Nanobody design against a bacteriocin immunity protein

The target is a bacteriocin immunity protein from Ligilactobacillus.

Target sequence: MINWFSGGKERSKNTIDLLIDLHKSFSDSDSYSEKEVCELIRKYIRELKNPSYPVPYILNNFNLEFSKLLRIYKINLTDYQSNLLKCIRKVSNIRYGFNI

Starting nanobody (VHH), numbered sequentially along the chain: QVQLQESGGGLVQAGGSLRLSCAASGRTFSIPVMGWYRQAPGKERELVATITRSGGTNYADSVRGRFTIARDNAKNTVYLQMNSLNPEDTAVYYCNAATIDDDGDYITYYWGQGTQVTVSS

Co-folded model of the target and the binder:
Amino acid sequence: MINWFSGGKERSKNTIDLLIDLHKSFSDSDSYSEKEVCELIRKYIRELKNPSYPVPYILNNFNLEFSKLLRIYKINLTDYQSNLLKCIRKVSNIRYGFNI
Amino acid sequence: QVQLQESGGGLVQAGGSLRLSCAASGRTFSIPVMGWYRQAPGKERELVATITRSGGTNYADSVRGRFTIARDNAKNTVYLQMNSLNPEDTAVYYCNAATIDDDGDYITYYWGQGTQVTVSS
């Protein structure tokens, strides 16, 4: 395993916990659109448990797909959901491989 | 397979404080997310606060600054310190735990039976 994955294990655990919290916030609804959001969240939890890429890249893909679902289904986030997403997006903004 | 037991509810005057506790038992290794929800009569259950196993917290806007969630991972226990209580905080408070299987396929939610908090004016 490449050394840069060793530092990502703790970030993966913390990010998985945030995604579980986000999943719960959508899971109280029976709507088809929110079930699709829950499925997307589970997909990325699974990816983070066995990452093929650094965590920031995985989360950037999550953010793009999640934003697409919000647009398609016209979902308005609660303040609680928005706060969780801000936390997740801060992790995705960490750049790796750059010595700036 | 996880059992949750709340305690600490009761009657308190407005402006007062209460501390709720919730102990998790059963298969409780390193629970990813624990939290508190509440349900007032005639209203839907609402999220109050959550805490991750690493200590990250999130609060509903209605309680931010007045309520503090904390956890003791060694005791598998979560606490809700409720300060500056007002009658709108009157509700049954439920403990919640979220777990995930090793493969990440199933997220399971567990609920306590609830504890009544009543804030008199």
């Amino acid at each position: 395993m490449i050394n840069w994955f060793s530092g990502g294990k703790e970030r993966s655990k913390n990010t998985i916990d945030l995604l579980i919290d986000l999943h719960k916030s959508f899971s109280d609804s029976d709507s088809y659109s929110e079930k699709e959001v829950c499925e997307l969240i589970r997909k990325y939890i699974r990816e983070l448990k066995n990452p093929s890429y650094p965590v920031p890249y995985i989360l950037n893909n999550f953010n793009l797909e999640f934003s697409k679902l919000l647009r398609i289904y016209k979902i308005n986030l609660t303040d609680y959901q928005s706060n969780l997403l801000k936390c997740i997006r801060k992790v995705s903004n960490i750049r790796y491989g750059f010595n700036i | 397979q996880v059992q949750l037991q709340e305690s600490g509810g009761g009657l308190v005057q407005a402006g007062g404080s209460l501390r709720l506790s919730c102990a998790a038992s059963g298969r409780t290794f390193s629970i990813p997310v624990m939290g508190w929800y509440r349900q007032a009569p005639g209203k839907e259950r609402e999220l109050v606060a959550t805490i991750t196993r690493s200590g990250g917290t999130n609060y509903a806007d209605s309680v931010r600054g007045r309520f503090t969630i904390a956890r003791d991972n060694a005791k598998n226990t979560v606490y809700l310190q409720m300060n500056s209580l007002n009658p709108e905080d009157t509700a049954v408070y439920y403990c919640n735990a979220a777990t995930i299987d090793d493969d990440g396929d199933y997220i399971t939610y567990y609920w306590g039976q609830g504890t009544q908090v009543t804030v008199s004016s």

Every structure and every statement about binding here comes from computation, not measurement.

1. D105N+I107Y in the binder is expected to lower affinity for the target sharply. In the starting design, the first template, CDR3 residue Asp105 forms a salt bridge with target Arg46 and a backbone hydrogen bond to target Arg42, while Ile107 rests against target Ile20 and His23. Asparagine removes the charge and tyrosine adds bulk, but the variant has no reliable pose to show which matters.

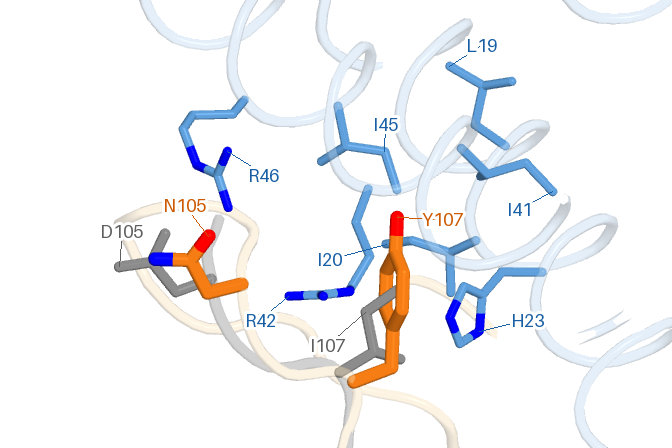
D105N+I107Y overlaid on the template's pose near target Ile20, His23, Arg42 and Arg46, with old side chains gray, new ones orange and target residues blue. Throughout, dashed lines are the polar contacts of just the one model drawn; the discussion ignores those that don't recur across predictions.

2. Due to T50S+Y109F, the predicted interaction is severely undermined. Thr50 in CDR2 hydrogen-bonds to target Asp21 and Tyr80. Tyr109 in CDR3 lies against target His23 and Lys24, hydrogen-bonding to the histidine and to the lysine's backbone. The swaps remove only a methyl and a hydroxyl, yet the model cannot place the variant with confidence, suggesting that at least one of these groups matters.

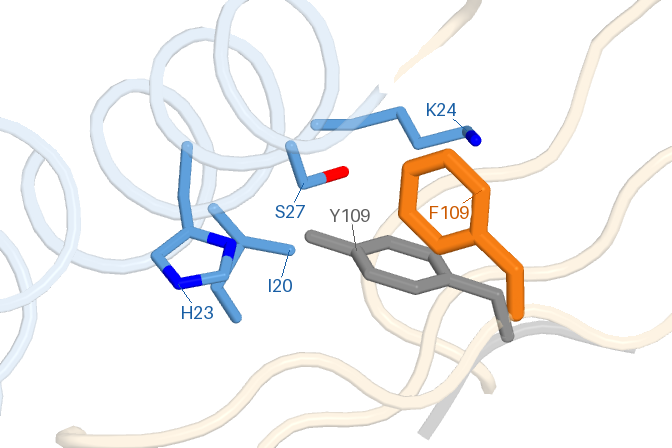
Y109F overlaid on the template's pose, beside target His23 and Lys24.

3. The S54R+Y109L variant is predicted to lose much of its affinity. Ser54 in CDR2 only grazes target Asn14, and arginine puts a long, charged side chain there. Leucine at 109 has neither the ring nor the hydroxyl that tyrosine offers target His23 and Lys24. No dependable pose emerges, and either swap could be responsible.

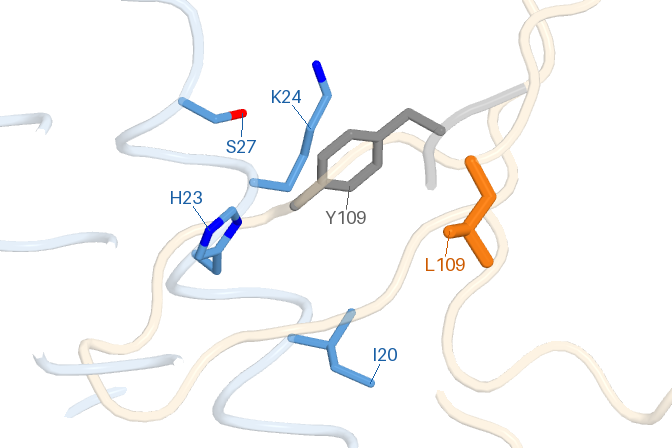
Y109L overlaid on the template's pose, among target Ile20, His23, Lys24 and Ser27.

4. Consider R53G+Y109N, which tends to worsen predicted binding. Glycine removes the salt bridge between CDR2 residue Arg53 and target Asp17. Asparagine at 109 can form hydrogen bonds, but is probably too short to reach tyrosine's partners. The pose is too uncertain to check this.

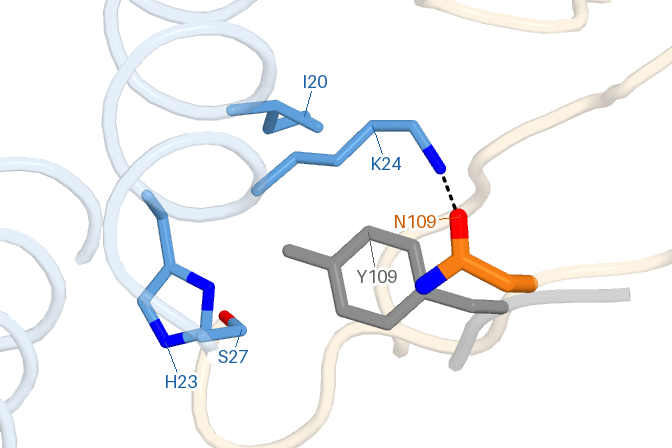
Y109N with target Ile20, His23, Lys24 and Ser27.

5. The N58L+D105S variant is classified as affinity-neutral in the prediction. In CDR2, Asn58 gives up a hydrogen bond to the backbone of target Tyr80, while Leu58 keeps touching that residue and reaches target Asn83 and Leu84. Ser105 retains the backbone bond to target Arg42 but loses the salt bridge to Arg46. Either that bridge is dispensable or the wider leucine contact compensates. The template is unchanged.

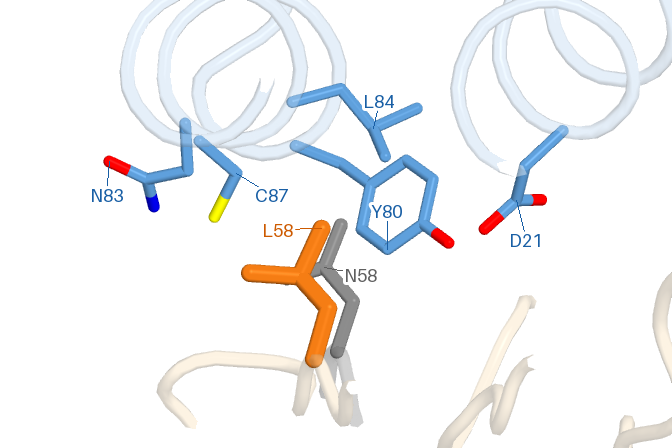
N58L with target Tyr80, Asn83 and Leu84.

6. The I100F+D105Y variant is built from the same template, and is predicted to be by far the weaker binder. Ile100 in CDR3 sits against target Ile20, Ile45 and Lys49. Since variant 5 tolerates losing the charge at 105, crowding by one or both new rings is a plausible cause, though there is no trustworthy pose to confirm it.

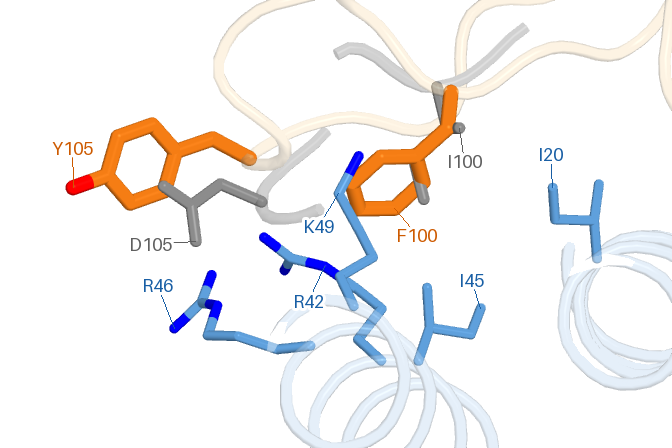
I100F+D105Y with target Ile20, Arg42, Ile45, Arg46 and Lys49.

7. S54N+I100V in the binder is expected to raise affinity. Asn54 makes a hydrogen bond to target Asn14, which serine hardly reaches. The smaller Val100 keeps target Ile20 and Lys49 but releases Ile45, which binder Ile107 now contacts. The backbone of binder Arg53 also gains a hydrogen bond to target Asp17. Both loops may be seating better, though the swaps cannot be credited separately. This variant becomes the template.

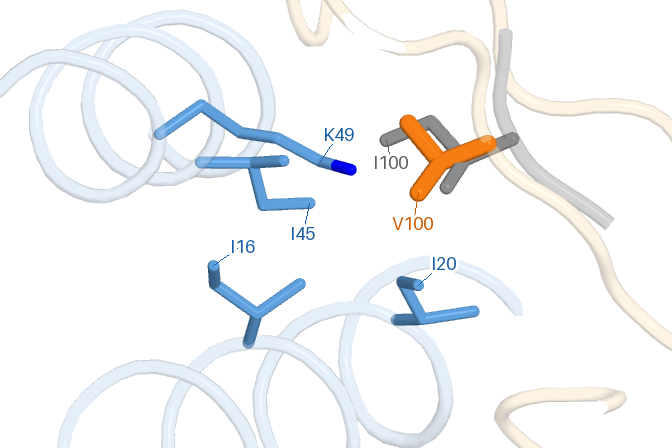
I100V with target Ile16, Ile20, Ile45 and Lys49.

8. Due to V33W+R53T, the modelled interaction is greatly weakened. Val33 in CDR1 fits against target Asp17, Ile20 and Asp21, where tryptophan may simply be too large. Threonine at 53 also gives up the salt bridge to target Asp17. The variant finds no convincing pose, so the cause stays open.

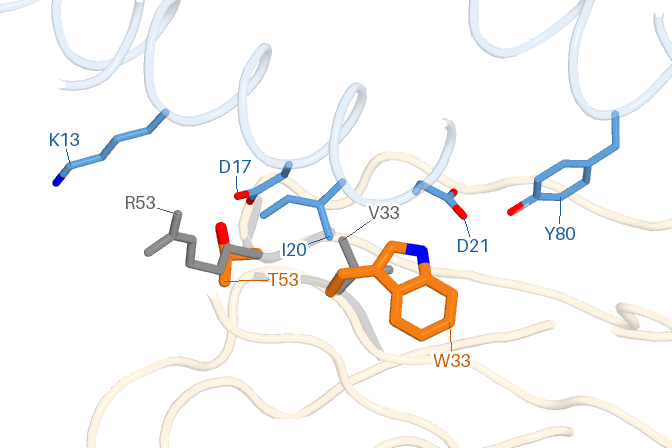
V33W+R53T overlaid on the template's pose, near target Asp17, Ile20 and Asp21.

9. The T52W+G104S variant is predicted to gain affinity. In CDR2, Thr52 touches only target Asp17, whereas Trp52 spreads across target Leu18, Asp21, Leu84 and Cys87 and hydrogen-bonds to Asp21. An indole suits this patch, offering a broad nonpolar face and an NH for the carboxylate. In CDR3, Ser104 makes a backbone hydrogen bond to target Lys49, where glycine has only glancing contacts.

Elsewhere, binder Arg45 gains a salt bridge to target Asp28 and binder Asn96 a hydrogen bond to target Lys24. The two hydrogen bonds gained in variant 7 disappear, binder Trp111 leaves target Lys24, and binder Arg53 comes close to the like charge of target Lys13. Tryptophan looks like the main contributor, but is not tested alone. Both swaps enter the template.

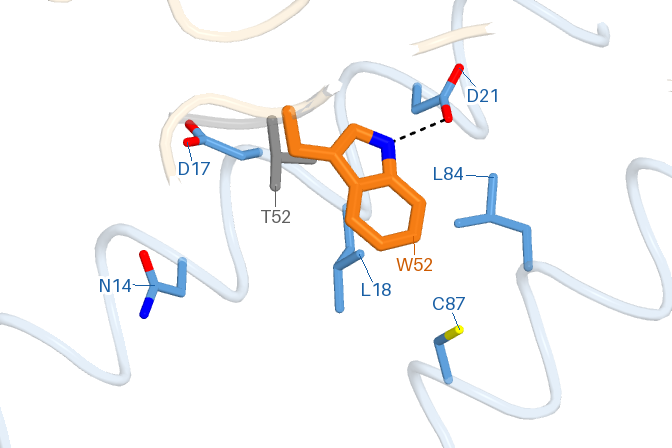
T52W with target Asp17, Leu18, Asp21, Leu84 and Cys87.

10. Consider T50I+Y109S, which tends to worsen computed binding drastically. Binder Thr50 now hydrogen-bonds to target Asp21, Lys24 and Tyr80, a polar cluster that an isoleucine side chain cannot satisfy. Serine at 109 keeps a hydroxyl but lacks the ring that covers target His23, Lys24 and Ser27. Both losses could matter, and the variant's placement is unresolved.

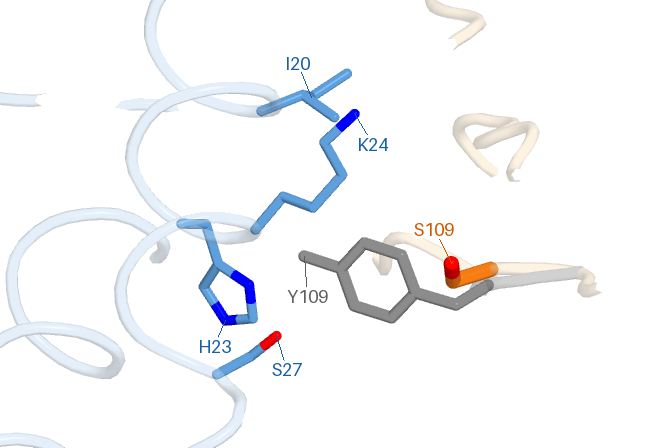
Y109S overlaid on the template's pose, beside target His23, Lys24 and Ser27.

11. For N54Y+D102E, the predicted class is strongly affinity-reducing. Tyr54 touches target Asn14 just as asparagine does, and Glu102 in CDR3 adds a backbone hydrogen bond to target Lys49. Farther away, binder Val33 loses target Asp17 and binder Arg45 loses its salt bridge to target Asp28, although binder Arg53 moves clear of target Lys13. The larger side chains may shift the whole binder, but the contacts only partly explain the drop.

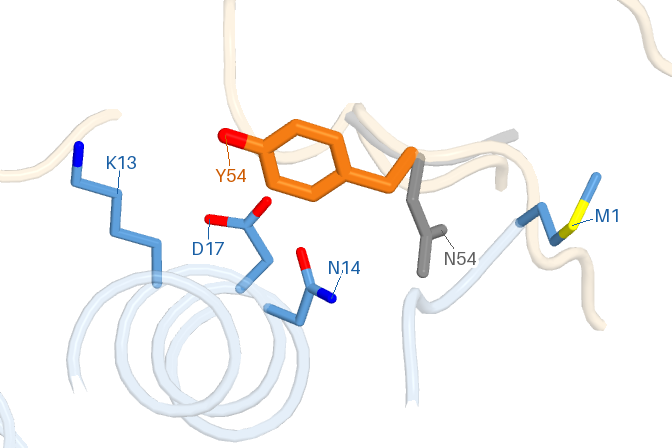
N54Y with target Lys13, Asn14 and Asp17.

12. Compared with the template, the R53H+N58V variant is modelled as a much weaker binder. His53 only brushes target Lys13 and Asp17, losing the salt bridge with no replacement. Val58 still touches target Tyr80 but drops the hydrogen bond to its backbone, without the extra reach that leucine shows in variant 5. Two uncompensated polar losses may account for the result.

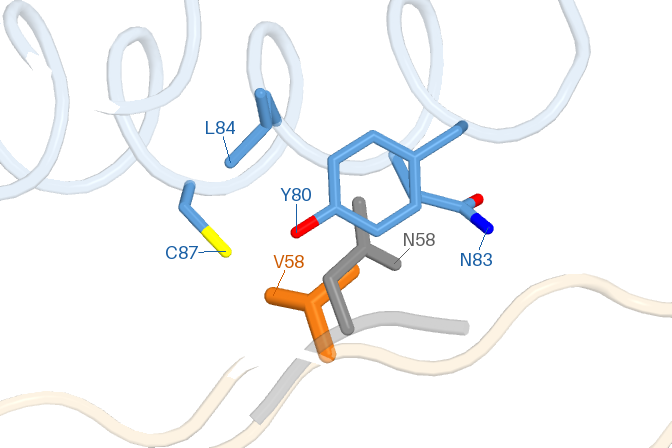
N58V with target Tyr80, Asn83 and Leu84.

13. D101A+D103S in the binder is expected to leave affinity intact. CDR3 residue 101 hydrogen-bonds to target Lys49 through the backbone, a bond that survives with alanine. Asp103 is at the fringe of that lysine, and Ser103 makes no lasting contact. Neither carboxylate appears to contribute much, and the template stays as it is.

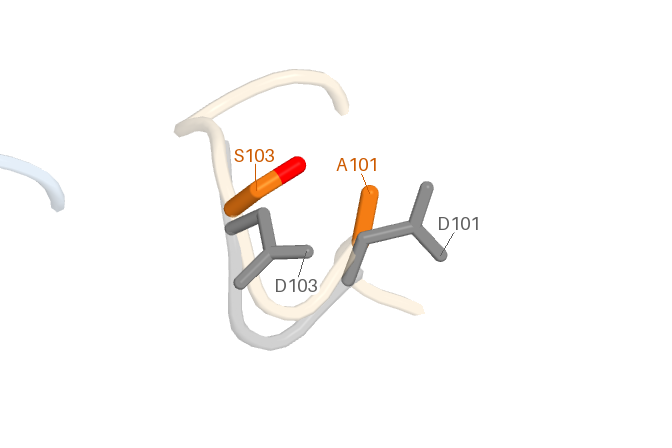
D101A+D103S, with no target residue close enough to be drawn.

14. With W52Y+N54D, the predicted interaction is essentially undisturbed. Tyr52 keeps target Leu18 and the hydrogen bond to Asp21, trading Leu84 and Cys87 for Asp17. Asp54 rests on target Asn14 as asparagine does. Position 52 thus seems to accept either aromatic hydrogen-bond donor. The template keeps Trp52 and Asn54.

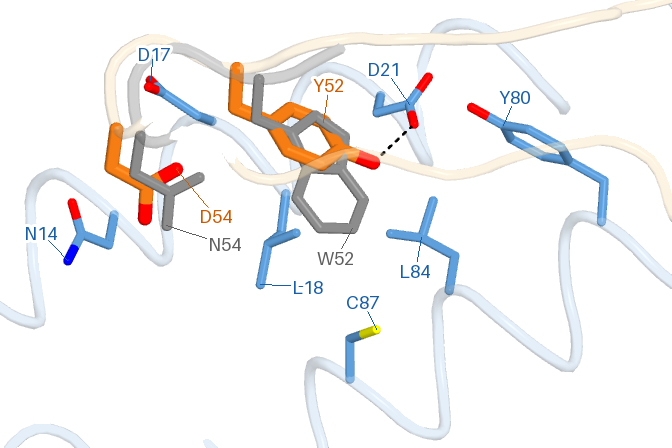
W52Y+N54D with target Asn14, Asp17, Leu18, Asp21, Leu84 and Cys87.

15. The V33I+Y109I variant is predicted to lose a great deal of affinity. Isoleucine adds a carbon at 33, where valine already meets target Asp17, Ile20 and Asp21. At 109 it removes the ring and the side chain's ability to hydrogen-bond near target His23 and Lys24. As with the earlier Tyr109 replacements, no credible pose results, so V33I cannot be judged by itself.

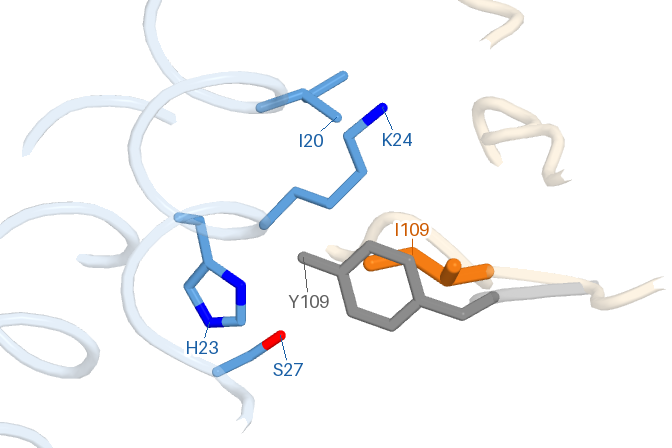
Y109I overlaid on the template's pose, beside target His23, Lys24 and Ser27.

16. Consider G35V+Y59F, which tends to make predicted binding far worse. Gly35 in CDR1 has no stable target contact, and valine just reaches target Asp21. Tyr59 in CDR2 skims target Tyr80 and Asn83, and phenylalanine skims only Tyr80. Binder Trp52 picks up target Asp17, while binder Arg53 leaves target Lys13. These modest changes do not explain so large a loss; valine may strain the nanobody's own packing.

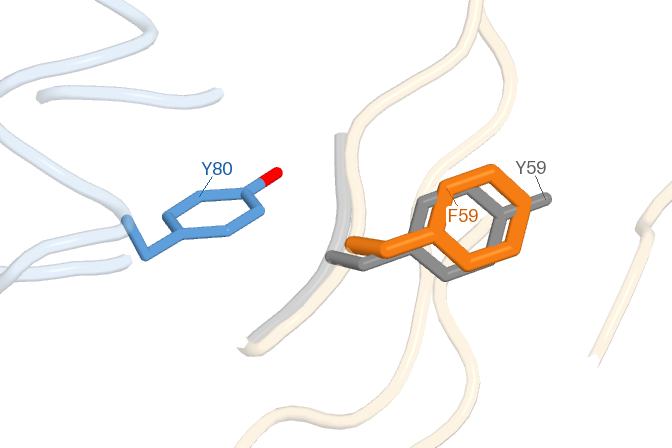
Y59F with target Tyr80.

17. The prediction classifies P32N+R53S as affinity-enhancing. In CDR1, Asn32 keeps proline's contact with target Ile20 and adds a hydrogen bond to target Asp17. Ser53 replaces the salt bridge to that aspartate with side-chain and backbone hydrogen bonds, and removes a positive charge from beside target Lys13. Binder Asp102 gains a backbone bond to target Lys49, while binder Val33 loses target Ile20 and Asp21.

Neutral donors around Asp17 may serve better than an arginine facing a lysine. However, glycine, threonine and histidine at 53 all appear in variants predicted to be weaker, so the gain may depend on serine specifically or on Asn32. The pair is carried into the template.

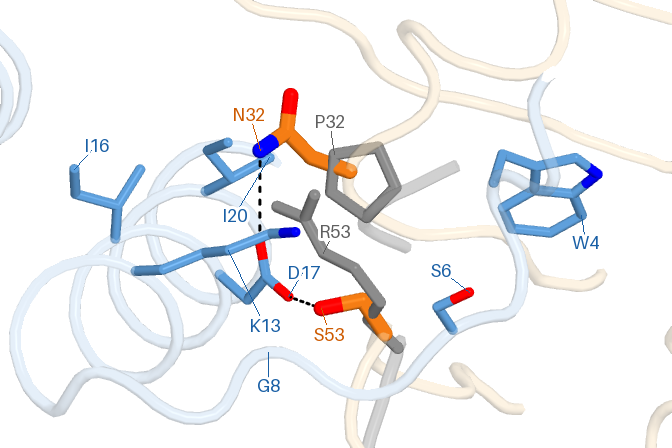
P32N+R53S with target Lys13, Asp17 and Ile20.

18. The V33R+Y109S variant is built from this template, and is expected to be much the weaker binder. Val33 now touches only target Asp17. Arginine could in principle pair with it, but needs far more room, and Ser109 again removes the ring that lies on target His23 and Lys24. The model settles on no clear pose.

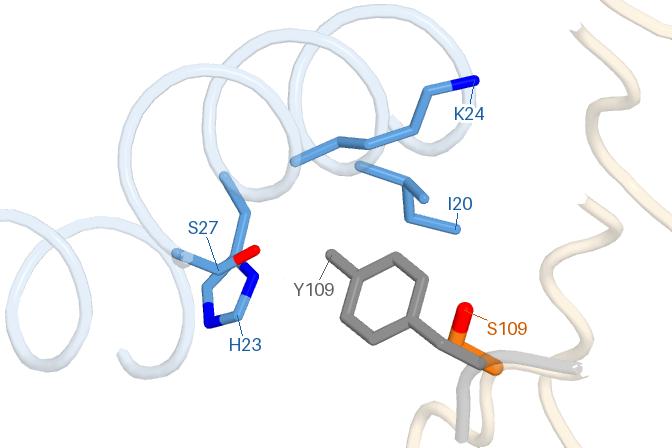
Y109S overlaid on the template's pose, among target Ile20, His23, Lys24 and Ser27.

The best design overall is variant 17, which carries P32N+T52W+R53S+S54N+I100V+G104S. It is predicted to bind far better than the starting nanobody, and its interface is modelled with confidence.

Final sequence: QVQLQESGGGLVQAGGSLRLSCAASGRTFSINVMGWYRQAPGKERELVATIWSNGGTNYADSVRGRFTIARDNAKNTVYLQMNSLNPEDTAVYYCNAATVDDDSDYITYYWGQGTQVTVSS

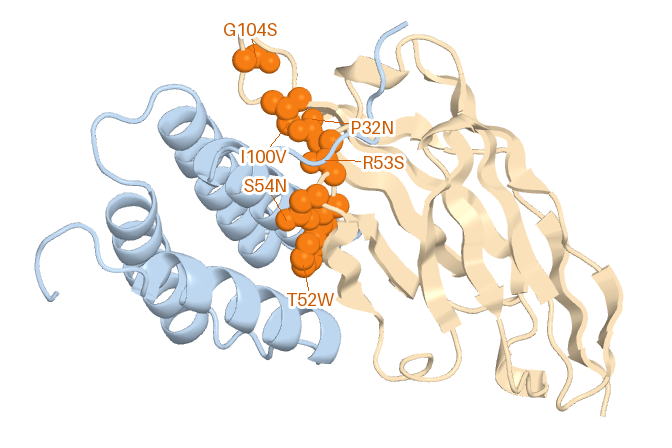
The whole final complex, with the target pale blue, the binder pale orange and side chains that differ from the start as orange spheres.

For this target, the predictions favor a binder that follows the helical face from Asn14 to Lys24 and reaches the helices on either side. Target Asp17 is well served by small neutral donors, with binder Asn32 and Ser53 together. The patch of target Leu18, Asp21, Leu84 and Cys87 suits an aromatic donor at binder position 52, either tryptophan or tyrosine. Binder Thr50 links target Asp21, Lys24 and Tyr80, with binder Asn58 and framework residues Tyr37, Arg45 and Leu47 extending the interface.

In CDR3, the predictions favor keeping Tyr109 against target His23 and Lys24. Every variant replacing it fares worse, although each also carries a second swap. Aliphatic Val100 and Ile107 cover target Ile20 and Ile45. Target Lys49 is hydrogen-bonded through the backbone, so the acids at binder positions 101 and 103 appear optional. Binder Asp105 pairs with target Arg42 and Arg46, though serine is tolerated there alongside Leu58.

The predictions argue against enlarging binder positions 33, 35, 100 and 107, placing bulky residues at 54 or 105, or removing polar contacts at 50 and 53 without replacing them. Because all swaps come in pairs, these cautions apply most firmly to the combinations tried.